User: What surface does this 82-residue minibinder cover on its target, a Cro/CI family transcriptional regulator from Clostridium?

Target: MSSQFKKNRKNKLIDLRVKNNLSRSYVADKIGTSEDCIARIENSKQKIILDEHAVRLAKVYRVSLDDIYVASIQKSEL

Starting binder: SYKELFEELFKKFKESGDAEFKELIERLKKLGLSEKEKEELFEEMIKSFERLMKLSEGEIPPEEIFMFTLKFYIYKLEEEAQ

Predicted starting complex, target first:
Amino acid sequence: MSSQFKKNRKNKLIDLRVKNNLSRSYVADKIGTSEDCIARIENSKQKIILDEHAVRLAKVYRVSLDDIYVASIQKSEL
Amino acid sequence: SYKELFEELFKKFKESGDAEFKELIERLKKLGLSEKEKEELFEEMIKSFERLMKLSEGEIPPEEIFMFTLKFYIYKLEEEAQ
Repeated sequence: MSSQFKKNRKNKLIDLRVKNNLSRSYVADKIGTSEDCIARIENSKQKIILDEHAVRLAKVYRVSLDDIYVASIQKSEL
Repeated sequence: SYKELFEELFKKFKESGDAEFKELIERLKKLGLSEKEKEELFEEMIKSFERLMKLSEGEIPPEEIFMFTLKFYIYKLEEEAQ
């Protein structure tokens, strides 16, 4: 797998988590999922997690559902 | 039922001429889904809408949850089409 294949799949959900100074482990625990699930949604690899956890992510990051949606489709700056 | 509410919100946004909704529908049309695929998508959206409505516990307007559901499913399908 080339680095170019994986380039730019990271979304701004990572940026939101990092700006809140939160680990993937902490967020996973707060919303009742695994750390791997957080990593997969942050790398745009899974749909089910966005459906089931978006409300809880919005609450953890103190943003709206729309902000979660927007972050999920914007390329990470990190 | 959550299905009935989802269908009523769909009609409401369509009839209101909401610009964001119109854009989402245009994006959905570009995906070229069969009638069967659209029906399956609609069923998945309703299931997700119900789960999100229950999780919100009345704290988030149904209109916001509806639009969120639509956005995420269309985004996901667009990504799969790449």

Reply: It covers a largely hydrophobic patch formed by target L50, A54, V55, L65, Y69 and I73, along with the charged K47, D51, E52, K59 and D66. The binder mainly uses helices 3 and 4 and the loop between them. All structures and outcomes here are computed predictions, and no binding has been measured.

User: Call the best design so far the reference, and build each mutant on it. Does Y73→F with Y75→H and K76→N give a stronger binder, a weaker binder or no change?

Reply: A much stronger binder is predicted, and it becomes the reference. On binder helix 4, F73 gives up the tyrosine's hydrogen bond to target D51. H75 keeps target I73 and adds Y69, while N76 stays against target K47, which binder F72 now also reaches. The replacements arrive together, so this mutant cannot divide the credit.

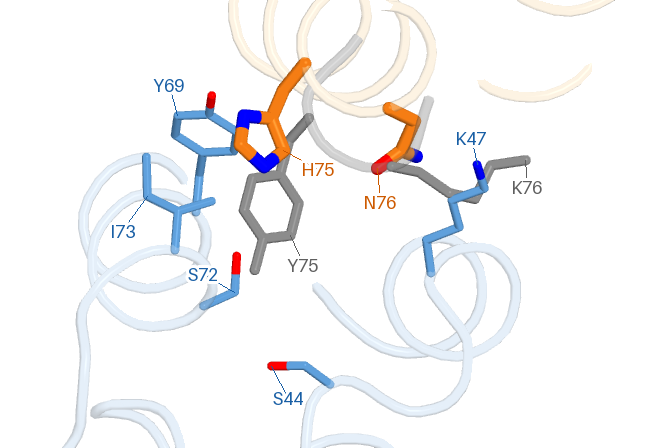
Y75→H and K76→N near target K47, Y69 and I73, with old side chains gray, new ones orange and target residues blue. Each close-up shows one of several predicted models, with close polar atoms joined by dashes; the description keeps to bonds found in a majority of the models.

User: Is binding preserved, improved or reduced following K71→N?

Reply: Greatly reduced, in the prediction. Binder K71, on helix 4, forms a salt bridge with target D66 and lies against Y69. The shorter, neutral asparagine keeps only the Y69 contact, which suggests that the bridge matters. K71 stays.

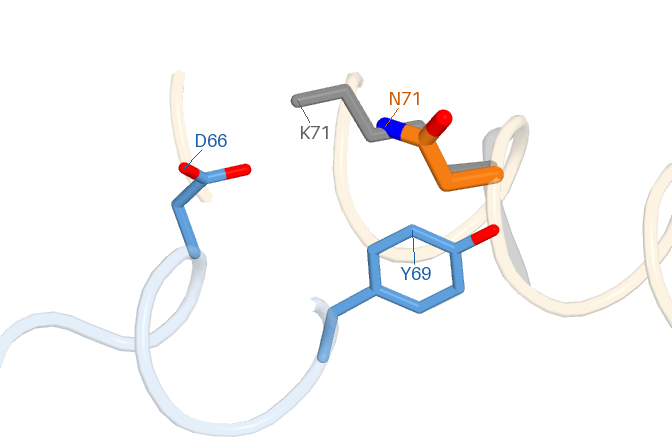
K71→N beside target D66 and Y69.

User: How would you characterise the effect of F72→E?

Reply: Favourable: predicted binding improves, and E72 joins the reference. The helix 4 phenylalanine touches target K47, L50 and D51, whereas glutamate rests on target I48. Binder H75 also shifts from target Y69 to I48, and binder F68 gains target L50. Removing the ring may let the helix settle against this target loop, outweighing the new acid's closeness to D51.

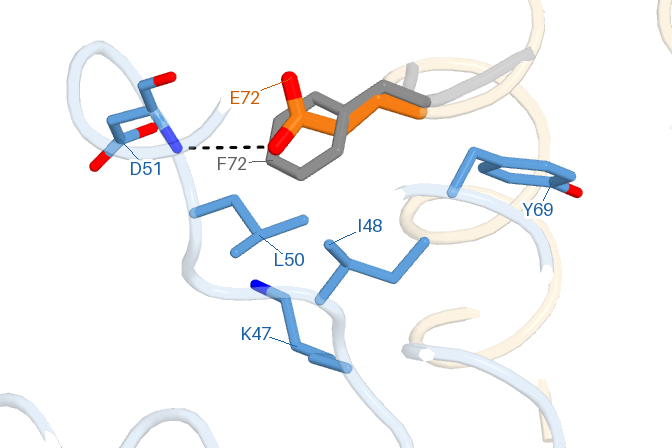
F72→E among target K47, I48, L50 and D51.

User: Where does E72→Y fall: stronger, weaker or unchanged?

Reply: Weaker, by prediction, so E72 remains. Tyrosine lies on target I49 and L50 instead of I48. Binder H75 loses target I48 too, and binder E79 leaves target Q46. Both aromatic residues fare worse than glutamate here, perhaps because a ring changes how helix 4 sits.

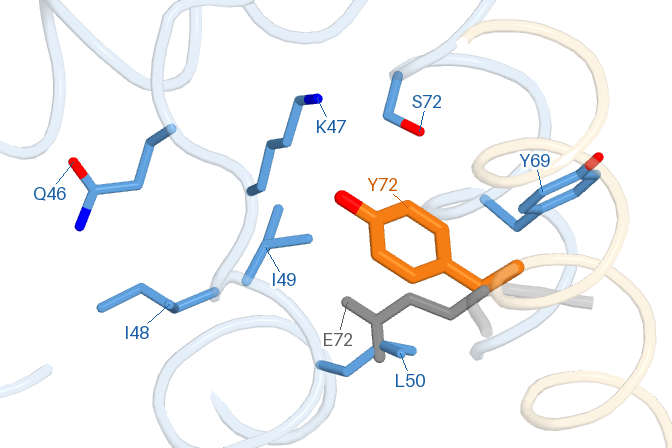
E72→Y with target Q46, I48, I49 and L50.

User: Does E64→K preserve, improve or reduce binding?

Reply: It reduces modelled binding, and the reference keeps E64. This glutamate, early in helix 4, touches target L65 and hydrogen-bonds to the backbone of L65 and D66. Lysine trades those contacts for a salt bridge with D66. It cannot accept hydrogen bonds from backbone amides, and the new charge pair apparently fails to compensate.

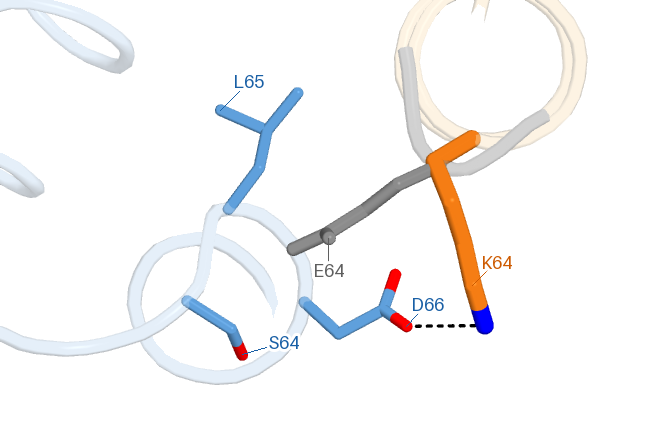
E64→K beside target S64, L65 and D66.

User: What effect does N76→E have?

Reply: A very unfavourable one: computed binding suffers badly. Binder N76 touches target K47 and I48 and hydrogen-bonds to the I48 backbone. Glutamate retains only the K47 contact. Asparagine's amide can donate a hydrogen bond where a carboxylate cannot, which may explain the preference. N76 stays.

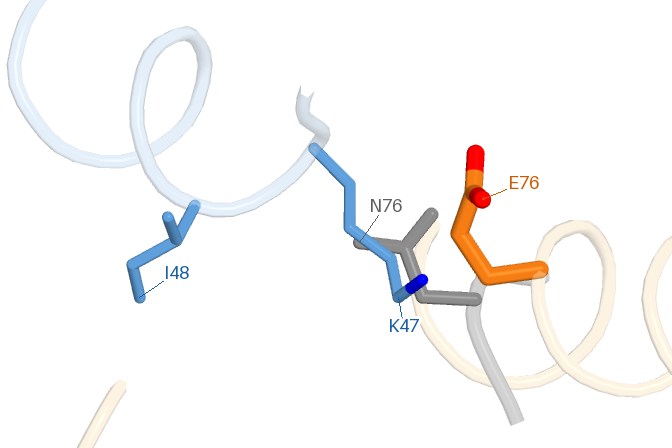
N76→E beside target K47 and I48.

User: Is the K71→R mutant a stronger binder, a weaker one or the same?

Reply: A far weaker one is predicted, so it is set aside. Binder K71 engages target D66 and Y69, but with arginine the binder cannot be placed reliably, leaving no contacts to explain the drop. Positive charge alone seems insufficient, and lysine's size or shape may count too.

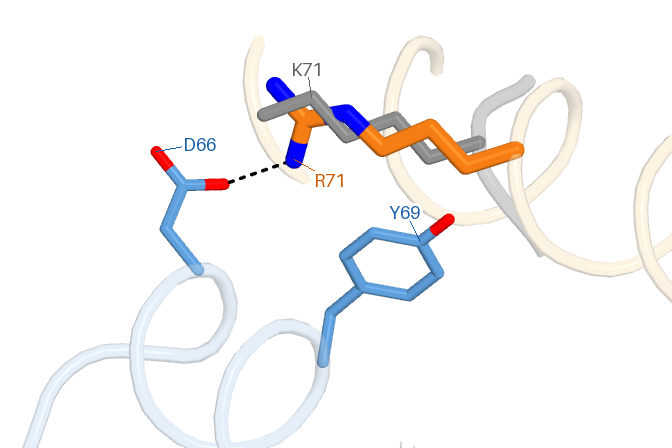
K71→R with target D66 and Y69.

User: Is binding preserved, improved or reduced with F68→V, K71→R and N76→E together?

Reply: Sharply reduced, according to the prediction, and the reference stands. Binder F68, on helix 4, nestles among target L50, A54, L65 and Y69, a space valine would probably underfill. This mutant's placement is uncertain, however, and the other two replacements each hurt alone, so valine's share is unknown.

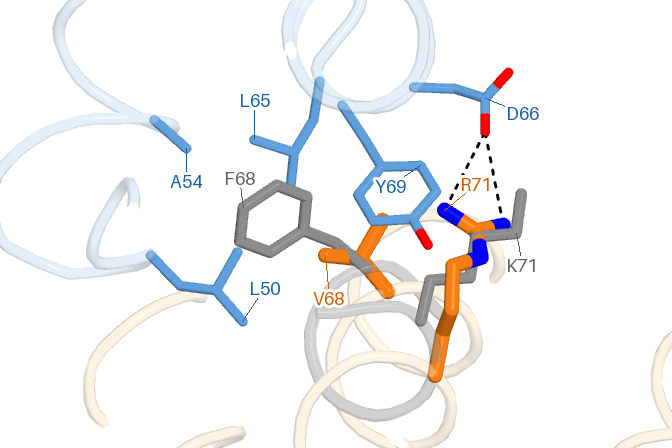
F68→V and K71→R near target L50, A54, L65, D66 and Y69.

User: Characterise the combination of E64→Q, H75→M and E80→A.

Reply: Strongly unfavourable for predicted binding, so none is kept. Along helix 4 of the reference, E64 bonds to the target backbone at L65 and D66, H75 bonds to it at Q46, and E80 pairs with target K47. Methionine and alanine cannot reproduce those last polar links, but without a dependable structure no single replacement can be blamed.

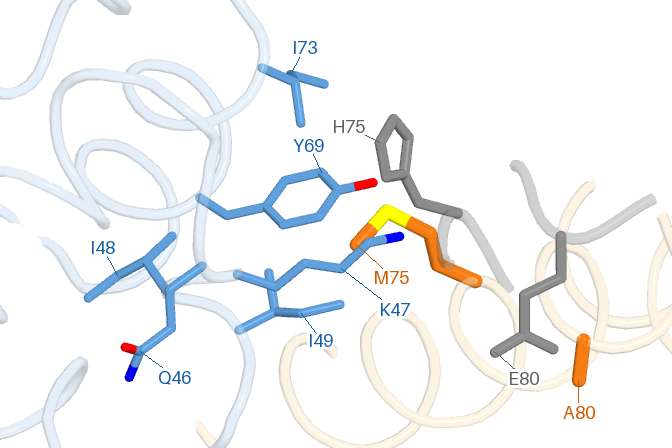
H75→M and E80→A near target Q46, K47, I48 and I73.

User: How would you sort K22→M with I46→A and S56→E: stronger, weaker or no change?

Reply: Much weaker, as modelled, and the reference is unchanged. Binder positions 22, on helix 2, and 46, on helix 3, make no lasting target contact before or after. Position 56 only grazes target V55 and K59 either way. Binder H75 and N76 lose target I48, but contacts at the replaced sites do not explain why.

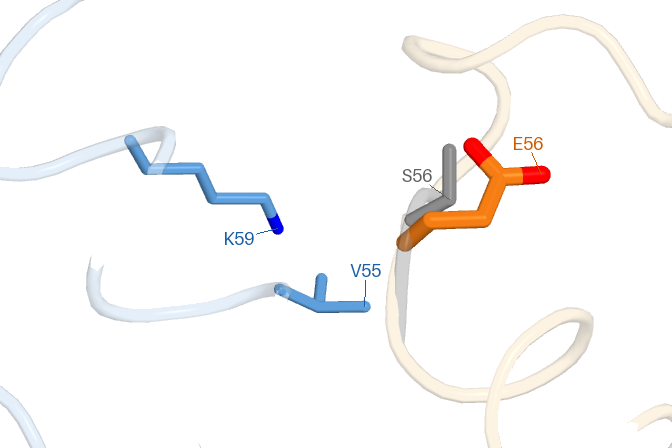
S56→E beside target V55 and K59.

User: Do E57→V, E64→L and K71→R together preserve, improve or reduce binding?

Reply: They are expected to reduce it greatly, and none carries forward. Binder E57, in the loop, only brushes target K59, while leucine cannot make binder E64's hydrogen bonds to the target backbone. No trustworthy arrangement emerges. The same happens with K71→R alone, so little can be learned about its companions.

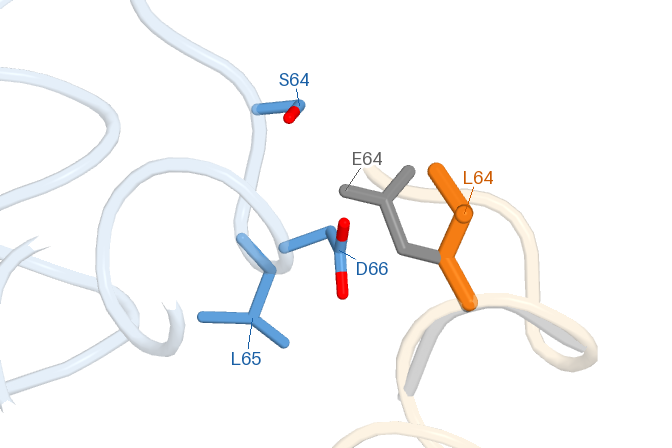
E64→L near target S64, L65 and D66, with the mutant laid onto the reference's pose.

User: What is the effect of E59→Q?

Reply: Highly unfavourable: predicted binding falls steeply, so E59 stays. This binder loop residue forms a salt bridge with target K59, which the similarly sized but neutral glutamine hardly contacts. Helix 4 also loses contacts with target I48, suggesting that the charge pair helps position the whole binder.

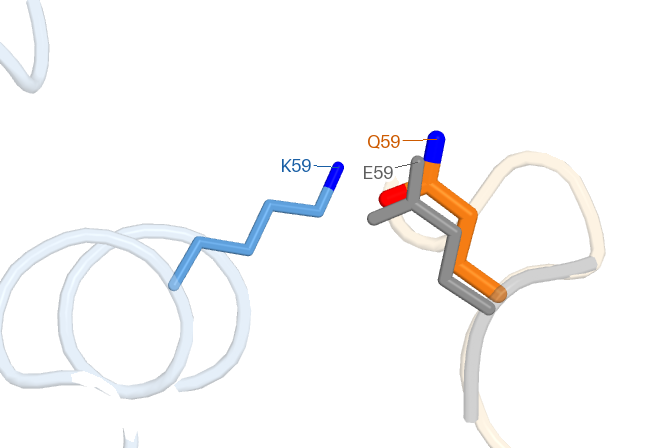
E59→Q beside target K59.

User: Stronger, weaker or no change for S48→R?

Reply: Stronger, in the prediction, and R48 enters the reference. Binder S48, on helix 3, has no persistent target contact in the preceding reference. Arginine lies against target D51 and hydrogen-bonds to its backbone. A long side chain tipped with hydrogen-bond donors plausibly spans a gap that serine cannot reliably close.

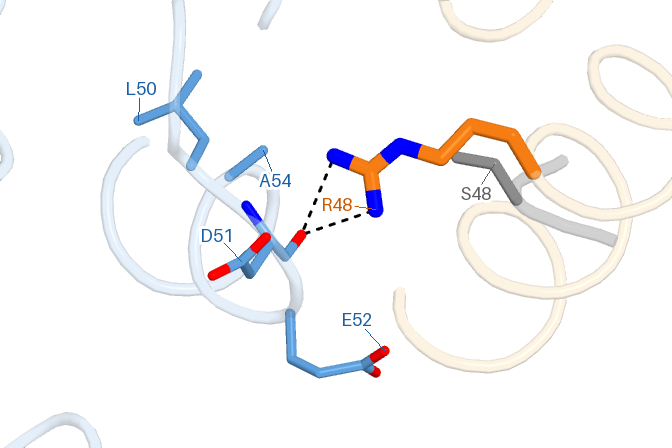
S48→R near target L50, D51, E52 and A54.

User: Following R48→I, is binding preserved, improved or reduced?

Reply: Modelled binding is heavily reduced, so R48 is retained. Isoleucine still touches target D51 but cannot make the backbone hydrogen bond. Binder E72 and H75 also come away from target I48. Simply touching D51 appears to be no substitute for arginine's reach and polar tip.

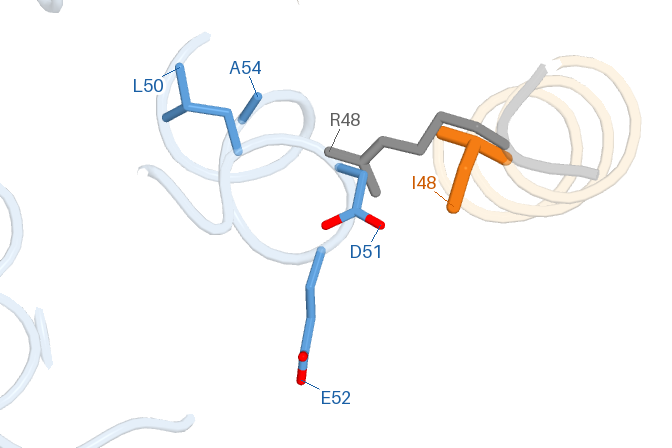
R48→I near target L50, D51, E52 and A54.

User: How does K71→V affect binding?

Reply: Very unfavourably, by prediction, and K71 remains. Short, nonpolar valine cannot form lysine's salt bridge with target D66, and the mutant has no reliable docked position. With asparagine and arginine also faring poorly, this site seems to need both lysine's charge and its geometry.

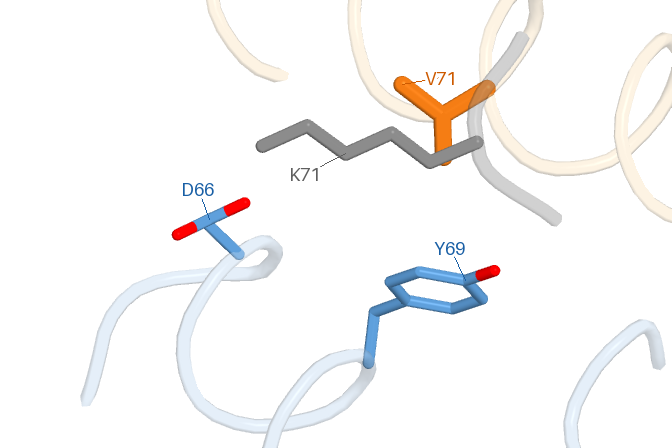
K71→V beside target D66 and Y69.

User: With binder R48 in place, does N76→E make binding stronger, weaker or no different?

Reply: Far weaker, as computed, so it is not adopted. Glutamate again keeps target K47 while losing I48 and its backbone hydrogen bond. Binder R48 swaps its own backbone bond for a salt bridge with target D51, which apparently does not offset the loss.

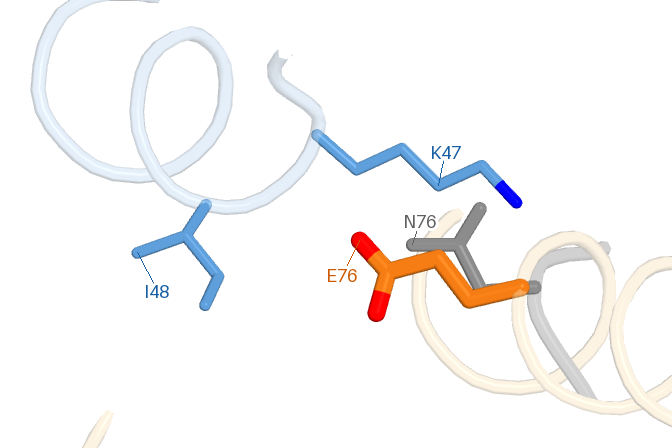
N76→E with target K47 and I48.

User: And is binding preserved, improved or reduced by N76→K?

Reply: Greatly reduced, the prediction says, and N76 is kept. Restoring the starting lysine moves this side chain from target K47 and I48 to I49, without the backbone bond. This isolates asparagine's value in the current reference. Longer residues of either charge do poorly, pointing to the fit of the short amide.

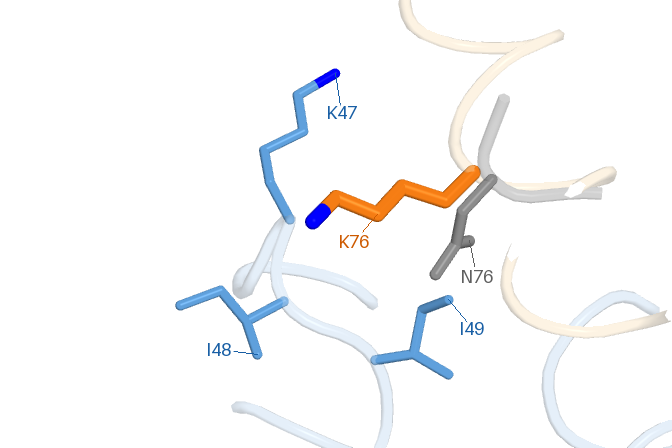
N76→K near target K47, I48 and I49.

User: Characterise the effect of F68→L.

Reply: Very unfavourable: expected binding suffers severely, and F68 stays. Its ring contacts target L50, A54, L65 and Y69, while the leucine mutant cannot be positioned with confidence. Leucine is hydrophobic too, so the patch probably needs the ring's larger, flatter surface.

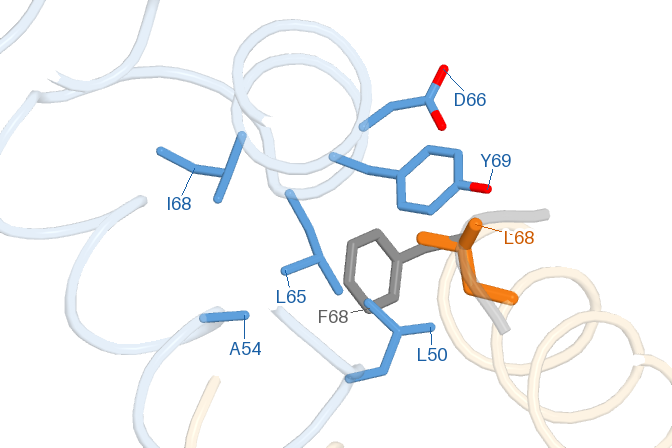
F68→L among target L50, A54, L65 and Y69.

User: Which design comes out best overall?

Reply: The one carrying S48→R, F72→E, Y73→F, Y75→H and K76→N, which is predicted to bind far better than the start and has a confidently modelled interface.

Final binder: SYKELFEELFKKFKESGDAEFKELIERLKKLGLSEKEKEELFEEMIKRFERLMKLSEGEIPPEEIFMFTLKEFIHNLEEEAQ

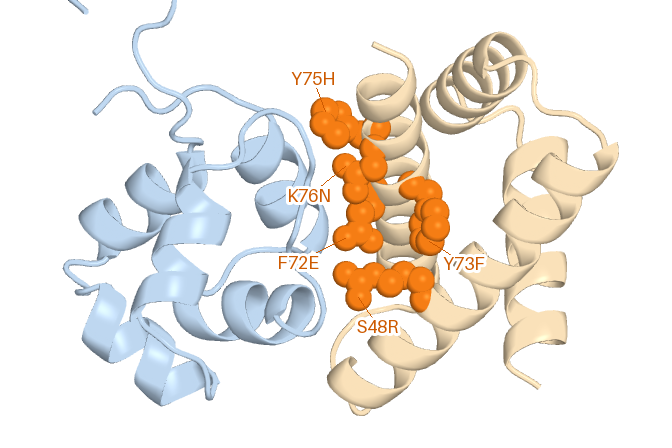
The whole final complex, with the target pale blue, the binder pale orange and side chains that differ from the start as orange spheres.

User: What does this target want from a binder?

Reply: The predictions favour a hydrophobic centre surrounded by precisely fitted polar contacts. The aromatic binder F68 supplies that centre, with binder L52, L55 and I60 covering target V55 nearby. For salt bridges, they favour lysine at binder position 71 facing target D66, and glutamate at 59 facing target K59.

They also favour side chains that hydrogen-bond to the target's backbone: the binder's long R48 to target D51, its acidic E64 to target L65, and its short amide N76 to target I48. Binder H75 likewise bonds to target Q46, and binder E80 pairs with target K47, though neither is tested alone.

The replacements to avoid in the binder, on these predictions, are aromatic rings at 72, smaller aliphatic residues at 68, long charged residues at 76, isoleucine at 48 and loss of the negative charge at 59 or 64. Even conservative changes such as K71→R can be costly, and a new salt bridge need not repay a lost backbone hydrogen bond.